Client: The target is DNA polymerase III subunit epsilon from Alphaproteobacteria: MREVVLDTETTGLDPYSGHKLVSIGCVELENHMPTGKTYYQLINPERDVPEDAAKIHGLTNEILDKEPPFRDIADEFLAFIGDAPLVIHNAEFDMKFLNAELTWIKRPTIPMDRAIDTLLIAKRKFPGSRVNLDELCRRFGIDNTKRTKHGALLDSELLSEVYLELLGGREPGFVLGEKKSESALEIKARSHQDGKKPRREPRPPVFLAGEAENHEAFLKDLKNPMWLS

The starting design is an 88-residue minibinder: SSNFFYVYDEEKKEFVIVSKEKAVDKIKEVLSGEKESVEILATDDGFDNLLDELEKRENEELPEKLSKLKYTEEKKDSGFVYNIKLEN

Here is the predicted structure of the unmutated complex.
């Protein structure tokens, strides 16, 4: 089964507040394992990149002004992903940007049910814990020391390793057809159902009246002595 | 990917993008007592990264105050607004 791990960088959080894609990184998986095929594209957003955004991903106006706009690379990108499920950490974010850009160039959008949201999978597996990419790398013993800036391809490569661990980890003889209790399709179905349901509410602290009862996961044991998550 | 931080700008009456370092500095204004609270717009993943950075920078000086830092969150179209303050 083919899957594509995907990460993007942008100028900000919301494409409908004037923000744009600045890079796409993809890693092809076959049966949950990298094939060695990748896609990486810098994208001219055709707007200024805020200085603080450039500090996060290292992509400046000078770098991006020389790159093609999304309309010029969209067909190559769509050809790379094909019909594969898209493995994305916090999929609502990246899918919103991809679909906004596709809409603006008059291409069909990608349905949200193609996305496998590893953030939602991780939240279910580790309730009450931080589940950002760096923390998951630490938890699974994945080397992220080369991550000095947020790059879409590097982050997609790290996420491919995290994804395998979330599926049940690497077992001796993984290629022998023995599977964890759940297939990638079963995880995708649960991820989409749980991640799209309004019952996944924010985790407000107890100290705010009227919202504390909706946030019991926030009140669980905090292993970080400096912070409640 | 999702490490953008926005802080509410009272003069512009809108959230404006800031660096992670500036977002940490805004939380430190709450820790110092200069501000009662701060609102930060970020994704779930981004806020976790922000908390990790705050922990790294403040662990040796203010561990007691950091343990008293609380937040609420309100979902928005592109993330969450986190209201951050010290526990009463």
């Amino acid at each position: 089964m083919r899957e594509v791990v995907l990460d993007t960088e942008t100028t900000g959080l919301d494409p409908y507040s004037g923000h744009k894609l600045v890079s796409i990184g993809c890693v092809e998986l076959e049966n949950h394992m990298p094939t060695g095929k990748t896609y990486y594209q810098l994208i001219n957003p055709e707007r200024d990149v805020p200085e603080d955004a450039a500090k996060i991903h290292g992509l400046t106006n000078e770098i991006l002004d020389k790159e093609p706009p999304f309309r010029d690379i969209a067909d190559e990108f769509l050809a790379f992903i094909g019909d594969a499920p898209l493995v994305i950490h916090n999929a609502e974010f990246d899918m919103k940007f991809l679909n906004a850009e596709l809409t603006w160039i008059k291409r069909p959008t990608i349905p949200m049910d193609r996305a496998i949201d590893t953030l939602l999978i991780a939240k279910r597996k580790f309730p009450g814990s931080r589940v950002n990419l760096d923390e998951l790398c630490r938890r699974f013993g994945i080397d992220n020391t080369k991550r000095t800036k947020h790059g879409a391809l590097l982050d997609s490569e790290l996420l491919s390793e995290v994804y395998l661990e979330l599926l049940g980890g690497r077992e001796p003889g993984f290629v022998l057809g023995e599977k964890k209790s759940e297939s990638a399709l079963e995880i995708k179905a649960r991820s989409h159902q749980d991640g799209k349901k309004p019952r996944r509410e924010p985790r407000p602290p107890v100290f705010l009246a009227g919202e504390a009862e909706n946030h019991e996961a926030f009140l669980k044991d905090l292993k970080n002595p400096m912070w409640l998550s | 990917s999702s490490n953008f931080f926005y802080v509410y700008d009272e003069e512009k009456k809108e959230f404006v993008i800031v660096s992670k370092e500036k977002a940490v500095d805004k939380i430190k204004e709450v820790l110092s007592g200069e501000k009662e609270s701060v609102e930060i717009l970020a994704t779930d993943d981004g806020f976790d990264n922000l908390l990790d950075e705050l922990e790294k920078r403040e662990n040796e000086e203010l561990p007691e105050k950091l343990s008293k830092l609380k937040y609420t969150e309100e979902k928005k179209d592109s993330g969450f607004v986190y209201n951050i303050k010290l526990e009463n």

How does it sit on the target?

Consultant: The structures and every gain or loss in binding discussed here are computed, with no measurement to confirm them. In the model, the binder's N-terminal loop places F4 against a largely nonpolar target patch that includes G12, L13, A53 and I56. Binder Y6 lies on target L13 and hydrogen-bonds to its backbone and to H19, while binder I17 rests on target P50 and A53.

The binder's acidic second helix runs past target K123, R130 and N132. Farther along, a binder loop carrying D77 and S78 meets target L13, D14 and K96.

Client: The first step is E74F. Is the target predicted to be bound less tightly after it?

Consultant: No, about equally tightly, by the prediction. Binder position 74, in the fourth strand, has no lasting target contact as either glutamate or phenylalanine, so the ring seems to find nothing to bury itself against. The pose shifts and some contacts elsewhere are traded. The starting sequence remains the working design, the best so far, on which each step builds.

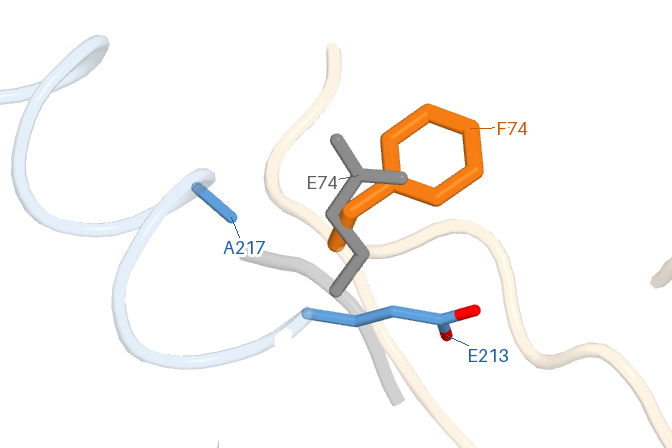
E74F is shown with target E213 and A217, with the old side chain gray, the new one orange and target residues blue. Each close-up shows one of several predicted models, with close polar atoms joined by dashes; only those that persist from model to model count as bonds in the text.

Client: How's binding affected by L51D?

Consultant: Negatively, the model suggests. Binder L51, in the second helix, leans against target R130 and W227. The variant has no reliable pose, so its contacts are unknown. Although a negative charge might look attractive beside arginine, aspartate probably cannot replace leucine's nonpolar surface. L51 stays.

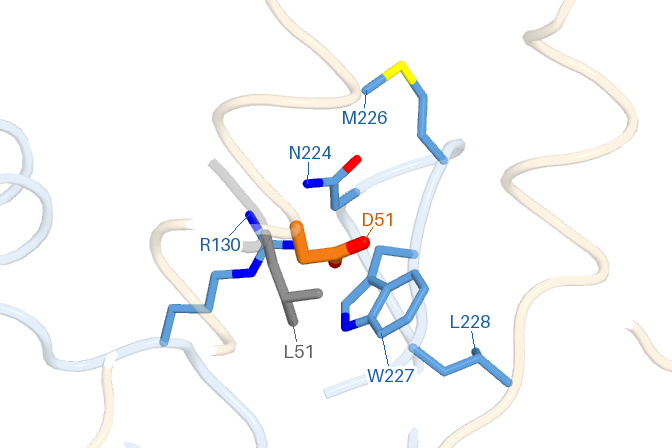
L51D is overlaid on the earlier design's pose, with target residues including R130 and W227.

Client: Where does the S78R variant stand relative to the working design?

Consultant: Behind it in predicted binding. In its loop, binder S78 touches target L13 and D14 and hydrogen-bonds to D14 and K96. The arginine variant cannot be placed with confidence. One possibility is that a long, positive side chain fits poorly in a small site beside a lysine. The mutation is dropped.

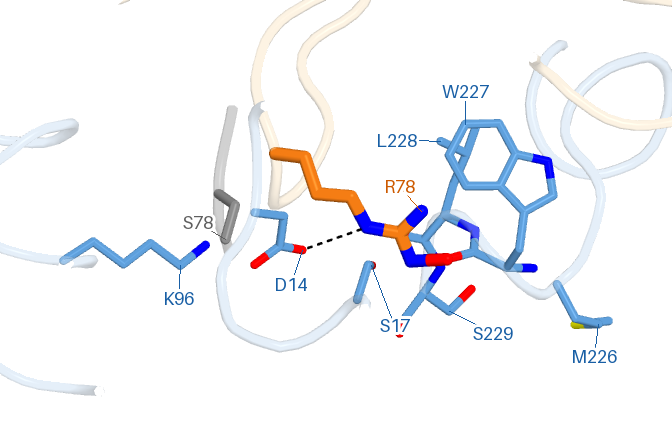
S78R is shown with target residues including D14, S17 and K96.

Client: Is F4L/D44E predicted to bind less well than the working design?

Consultant: No, better binding is predicted. Binder L4 keeps the phenylalanine's contacts with target G12, L13, A53 and I56, but gives up T10, T11 and F93. In the second helix, binder E44 forms a salt bridge with target K123, just as aspartate does. The pose shifts, pairing binder K22 with target D52, though also bringing it near the like-charged K55.

Leucine may fit the patch more comfortably, or the longer glutamate may reach its partner more easily, but neither mutation can be credited alone. Both enter the working design.

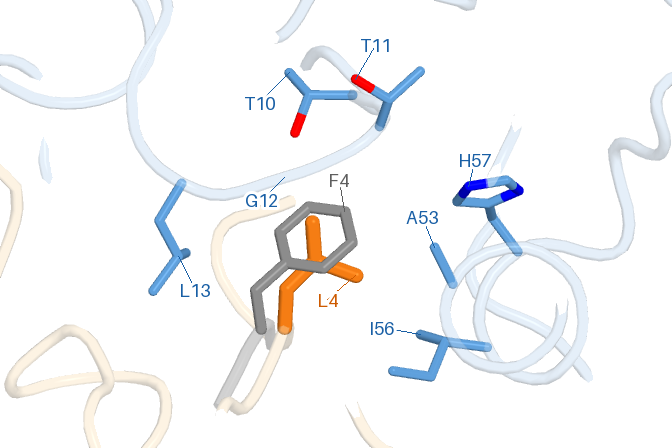
F4L is shown with target residues including G12, L13, A53 and I56.

Client: Could you help me understand the effect of D77Y/S78V on recognition of the target?

Consultant: Predicted recognition looks essentially the same. Binder Y77 adds contact with target Y16 and K96 and keeps the hydrogen bond to K96, which comes from the binder's backbone and so needs no particular side chain. Binder V78 touches target L13 and D14, as serine does. The added contact brings no clear benefit, and the pair is not kept.

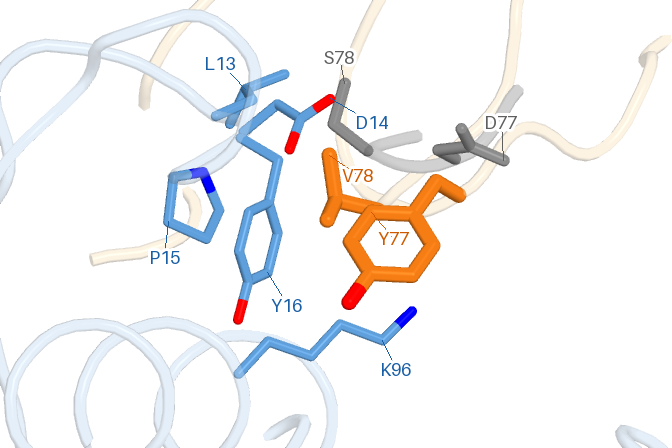
D77Y/S78V is shown with target L13, D14, P15, Y16 and K96.

Client: Is the target expected to be held less tightly after L51V/S78R?

Consultant: Yes, less tightly, according to the model. Binder V51 still meets target R130, while binder R78 keeps target D14 but loses L13. Since S78R also fares worse alone, it is the natural suspect, though valine is shorter than leucine and less suited to a helix, and may contribute. Neither is carried forward.

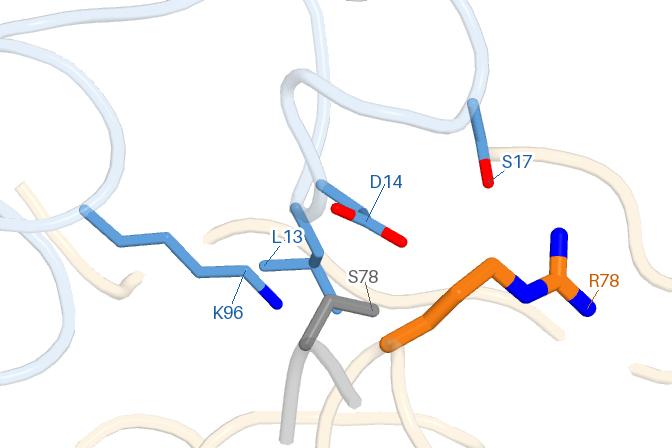
S78R is shown with target L13, D14, S17 and K96.

Client: How is binding affected by I17K/Y71V?

Consultant: Negatively, and the predicted loss is large. In the working design, I17 in the second strand covers target P50 and A53, and Y71 in the fourth lies against target P204 and P205. No dependable pose emerges for the variant. Putting a charge on a nonpolar surface could be costly, as could taking an aromatic ring away from prolines, and this step cannot separate the two. Both mutations are discarded.

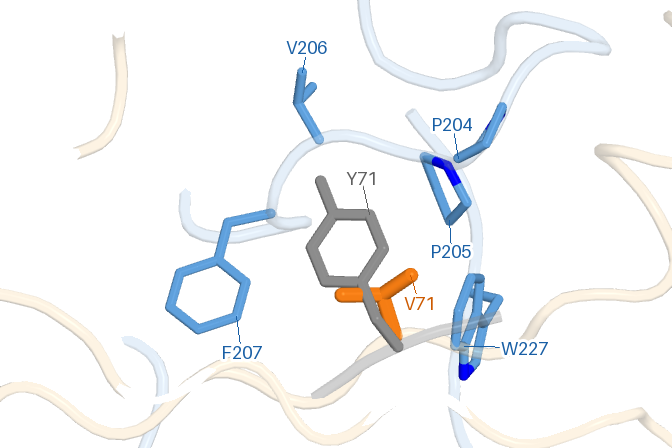
Y71V is overlaid on the earlier design's pose, with target residues including P204, P205 and F207.

Client: Where does L51M stand against the working design?

Consultant: Level with it in computed binding. Leucine sits against target R130, whereas methionine only grazes it in a shifted pose. Taken with the aspartate result, this suggests that a nonpolar, helix-friendly residue matters more at binder position 51 than the exact contact. Leucine remains.

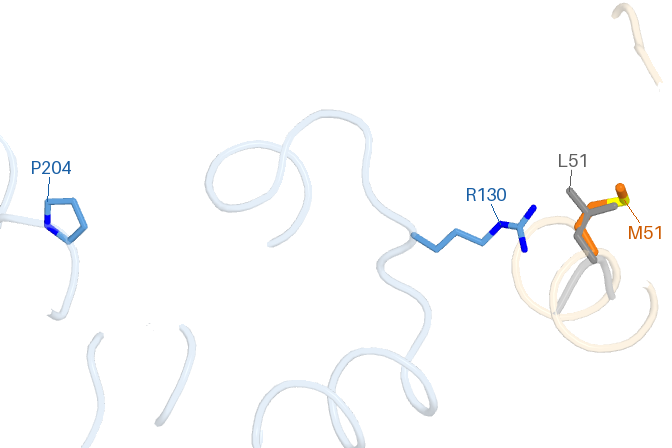
L51M is shown with target R130 and P204.

Client: Is L4F/E55R predicted to bind less well?

Consultant: Yes, much weaker binding is predicted. Restoring binder F4 regains contact with target T10 and T11. In the second helix, binder E55 loses its salt bridge to target R130 on becoming arginine, which lies against target F207 instead. The pairing of binder K22 with target D52 also disappears.

Reversing the charge beside R130 is a plausible cause, but the return to phenylalanine may share the blame. The working design keeps L4 and E55.

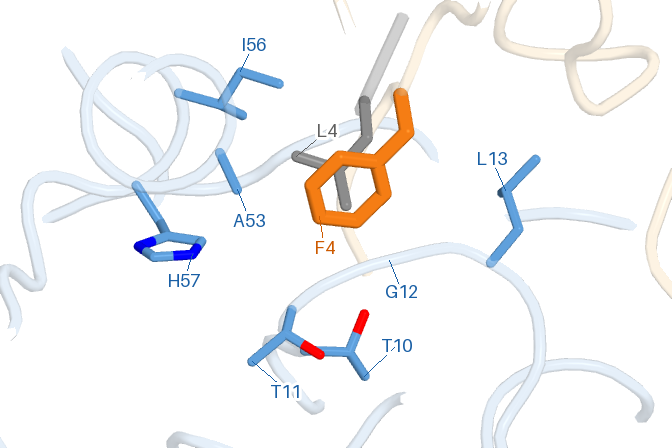
L4F is shown with target residues including T10, T11, L13, A53 and I56.

Client: I wonder what L66F/S78A does to recognition.

Consultant: It looks essentially unchanged in the model. Binder position 66, in the third helix, makes no persistent target contact with either side chain. Binder A78 preserves the contacts with target L13 and D14, which suggests that serine's hydroxyl is dispensable here. The working design stays as it is.

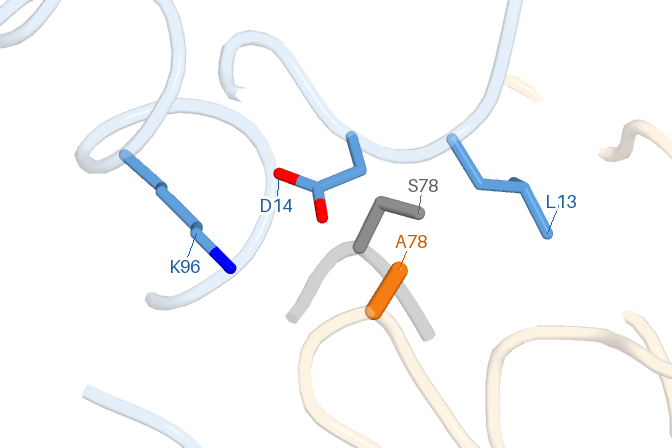
S78A is shown with target L13, D14 and K96.

Client: Is the target predicted to be bound less tightly after Y6R/K85E?

Consultant: Yes, far less tightly, in the prediction. Binder Y6, in the first strand, combines packing against target L13 with hydrogen bonds to the L13 backbone and H19. Arginine still touches L13 but makes neither bond, and binder I17 and S78 lose their contacts with target A53 and L13, respectively.

Binder position 85, in the fifth strand, has no stable target contact before or after. That points toward the loss of tyrosine, although an indirect effect of K85E cannot be excluded. Both are left behind.

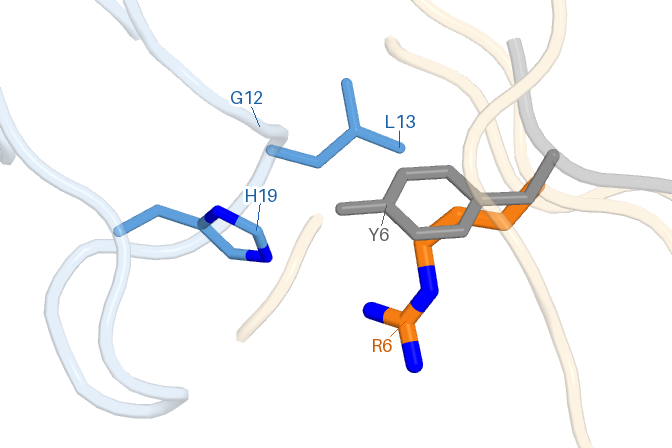
Y6R is shown with target G12, L13 and H19.

Client: How's binding affected by D52S in the binder?

Consultant: Positively, as modelled. Binder D52, in the second helix, forms a salt bridge with target R130 and a hydrogen bond with N132, but it also sits near the negative charge of target E135. Serine keeps the hydrogen bond while shedding both the salt bridge and the repulsion. As the pose adjusts, binder D48 gains contacts with target N132, and binder N49 hydrogen-bonds to target D134.

The likely lesson is that a salt bridge can be worth giving up when the same charge faces an unfavorable neighbor. D52S joins F4L/D44E in the working design.

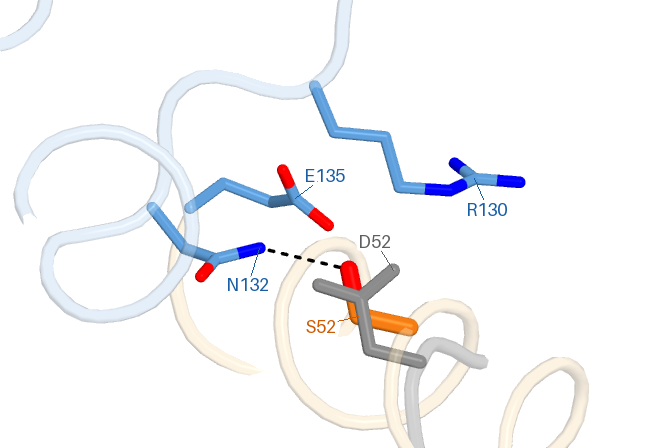
Binder mutation D52S is shown with target R130, N132 and E135.

Client: Where does S2P stand relative to that design?

Consultant: Behind it, in predicted binding. At binder position 2, in the N-terminal loop, serine and proline both touch target F93. Elsewhere, binder I17 and S19 lose contact with target D52 and K55, while binder E44 gains target L119. These contacts don't clearly explain the result, though proline may restrict the loop's backbone. S2 is retained.

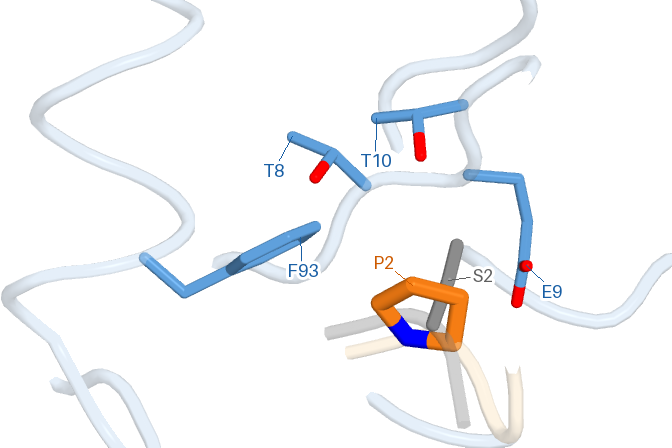
S2P is shown with target T8, E9, T10 and F93.

Client: Is weaker binding predicted for F80Y?

Consultant: No, comparable binding is predicted. Neither ring at binder position 80, in the fifth strand, engages the target consistently, so the added hydroxyl apparently has no partner there. The contact between binder S19 and target K55 lapses without evident cost. The mutation is not adopted.

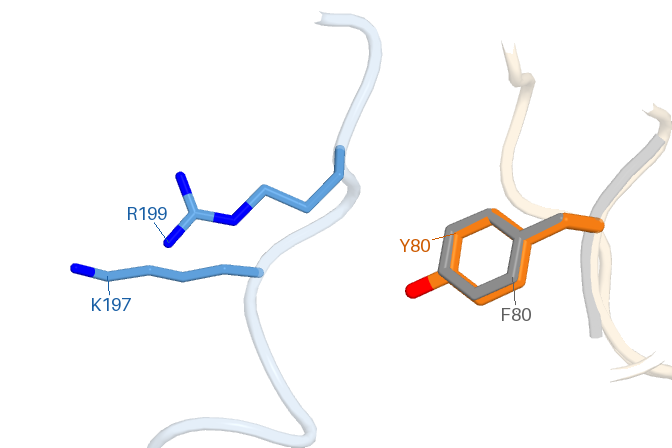
F80Y is shown with target K197 and R199, with the old binder overlaid on the new pose.

Client: Can you help me understand how A42L affects recognition?

Consultant: Predicted recognition suffers greatly. At binder position 42, in the third strand, alanine and leucine both merely brush target L13, so direct contact doesn't account for it. The pose shifts, however, and binder S2, N3 and S19 lose their respective contacts with target F93, H150 and K55. The extra bulk may disturb the binder's own packing and displace its N-terminal loop. Alanine stays.

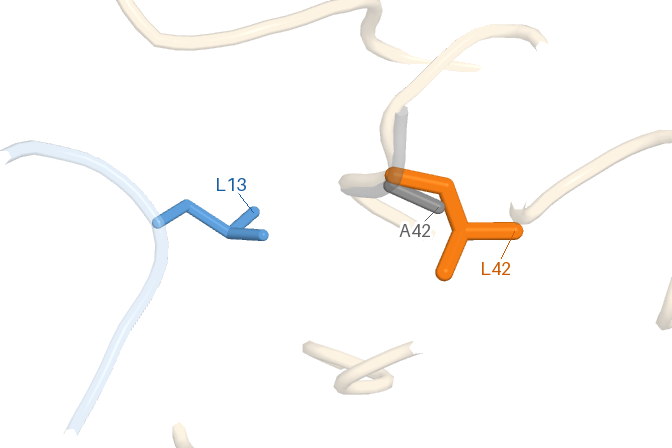
A42L is shown with target L13, with the old binder overlaid on the new pose.

Client: Which design comes out best overall?

Consultant: The one carrying F4L/D44E/D52S. It is predicted to bind far better than the starting design, and its interface is modelled with confidence. Its sequence is: SSNLFYVYDEEKKEFVIVSKEKAVDKIKEVLSGEKESVEILATEDGFDNLLSELEKRENEELPEKLSKLKYTEEKKDSGFVYNIKLEN

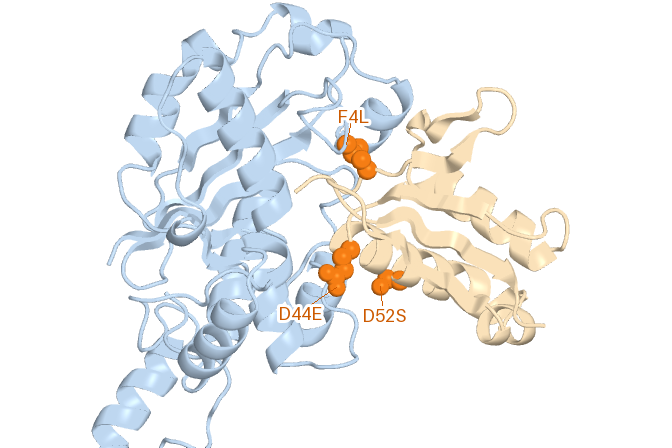
The whole final complex is shown with the target pale blue, the binder pale orange and the side chains of F4L/D44E/D52S as orange spheres.

Client: So what does this target want from a binder?

Consultant: The predictions favor nonpolar cover for the target surface around L13, P50, A53 and I56, supplied by binder L4 and I17. Alongside them, a tyrosine at binder position 6 both packs and hydrogen-bonds. The evidence for these positions comes from paired mutations, so their individual shares are uncertain.

Along the binder's second helix, the predictions favor charge matched to its surroundings: glutamates at 44 and 55 for target K123 and R130, and aspartate at 48 for R130 and N132. Binder position 52 does better with a neutral serine, which bonds to target N132 without repelling E135. Binder position 51 suits leucine or methionine, and 78 accepts compact residues such as serine, alanine or valine.

On the binder, the predictions argue against aspartate at 51, arginine at 78, proline at 2 and especially leucine at 42. Less certainly, they disfavor positive charges at 6, 17 and 55 and the loss of the ring at 71. Aromatic substitutions where the binder has no lasting target contact bring no predicted gain.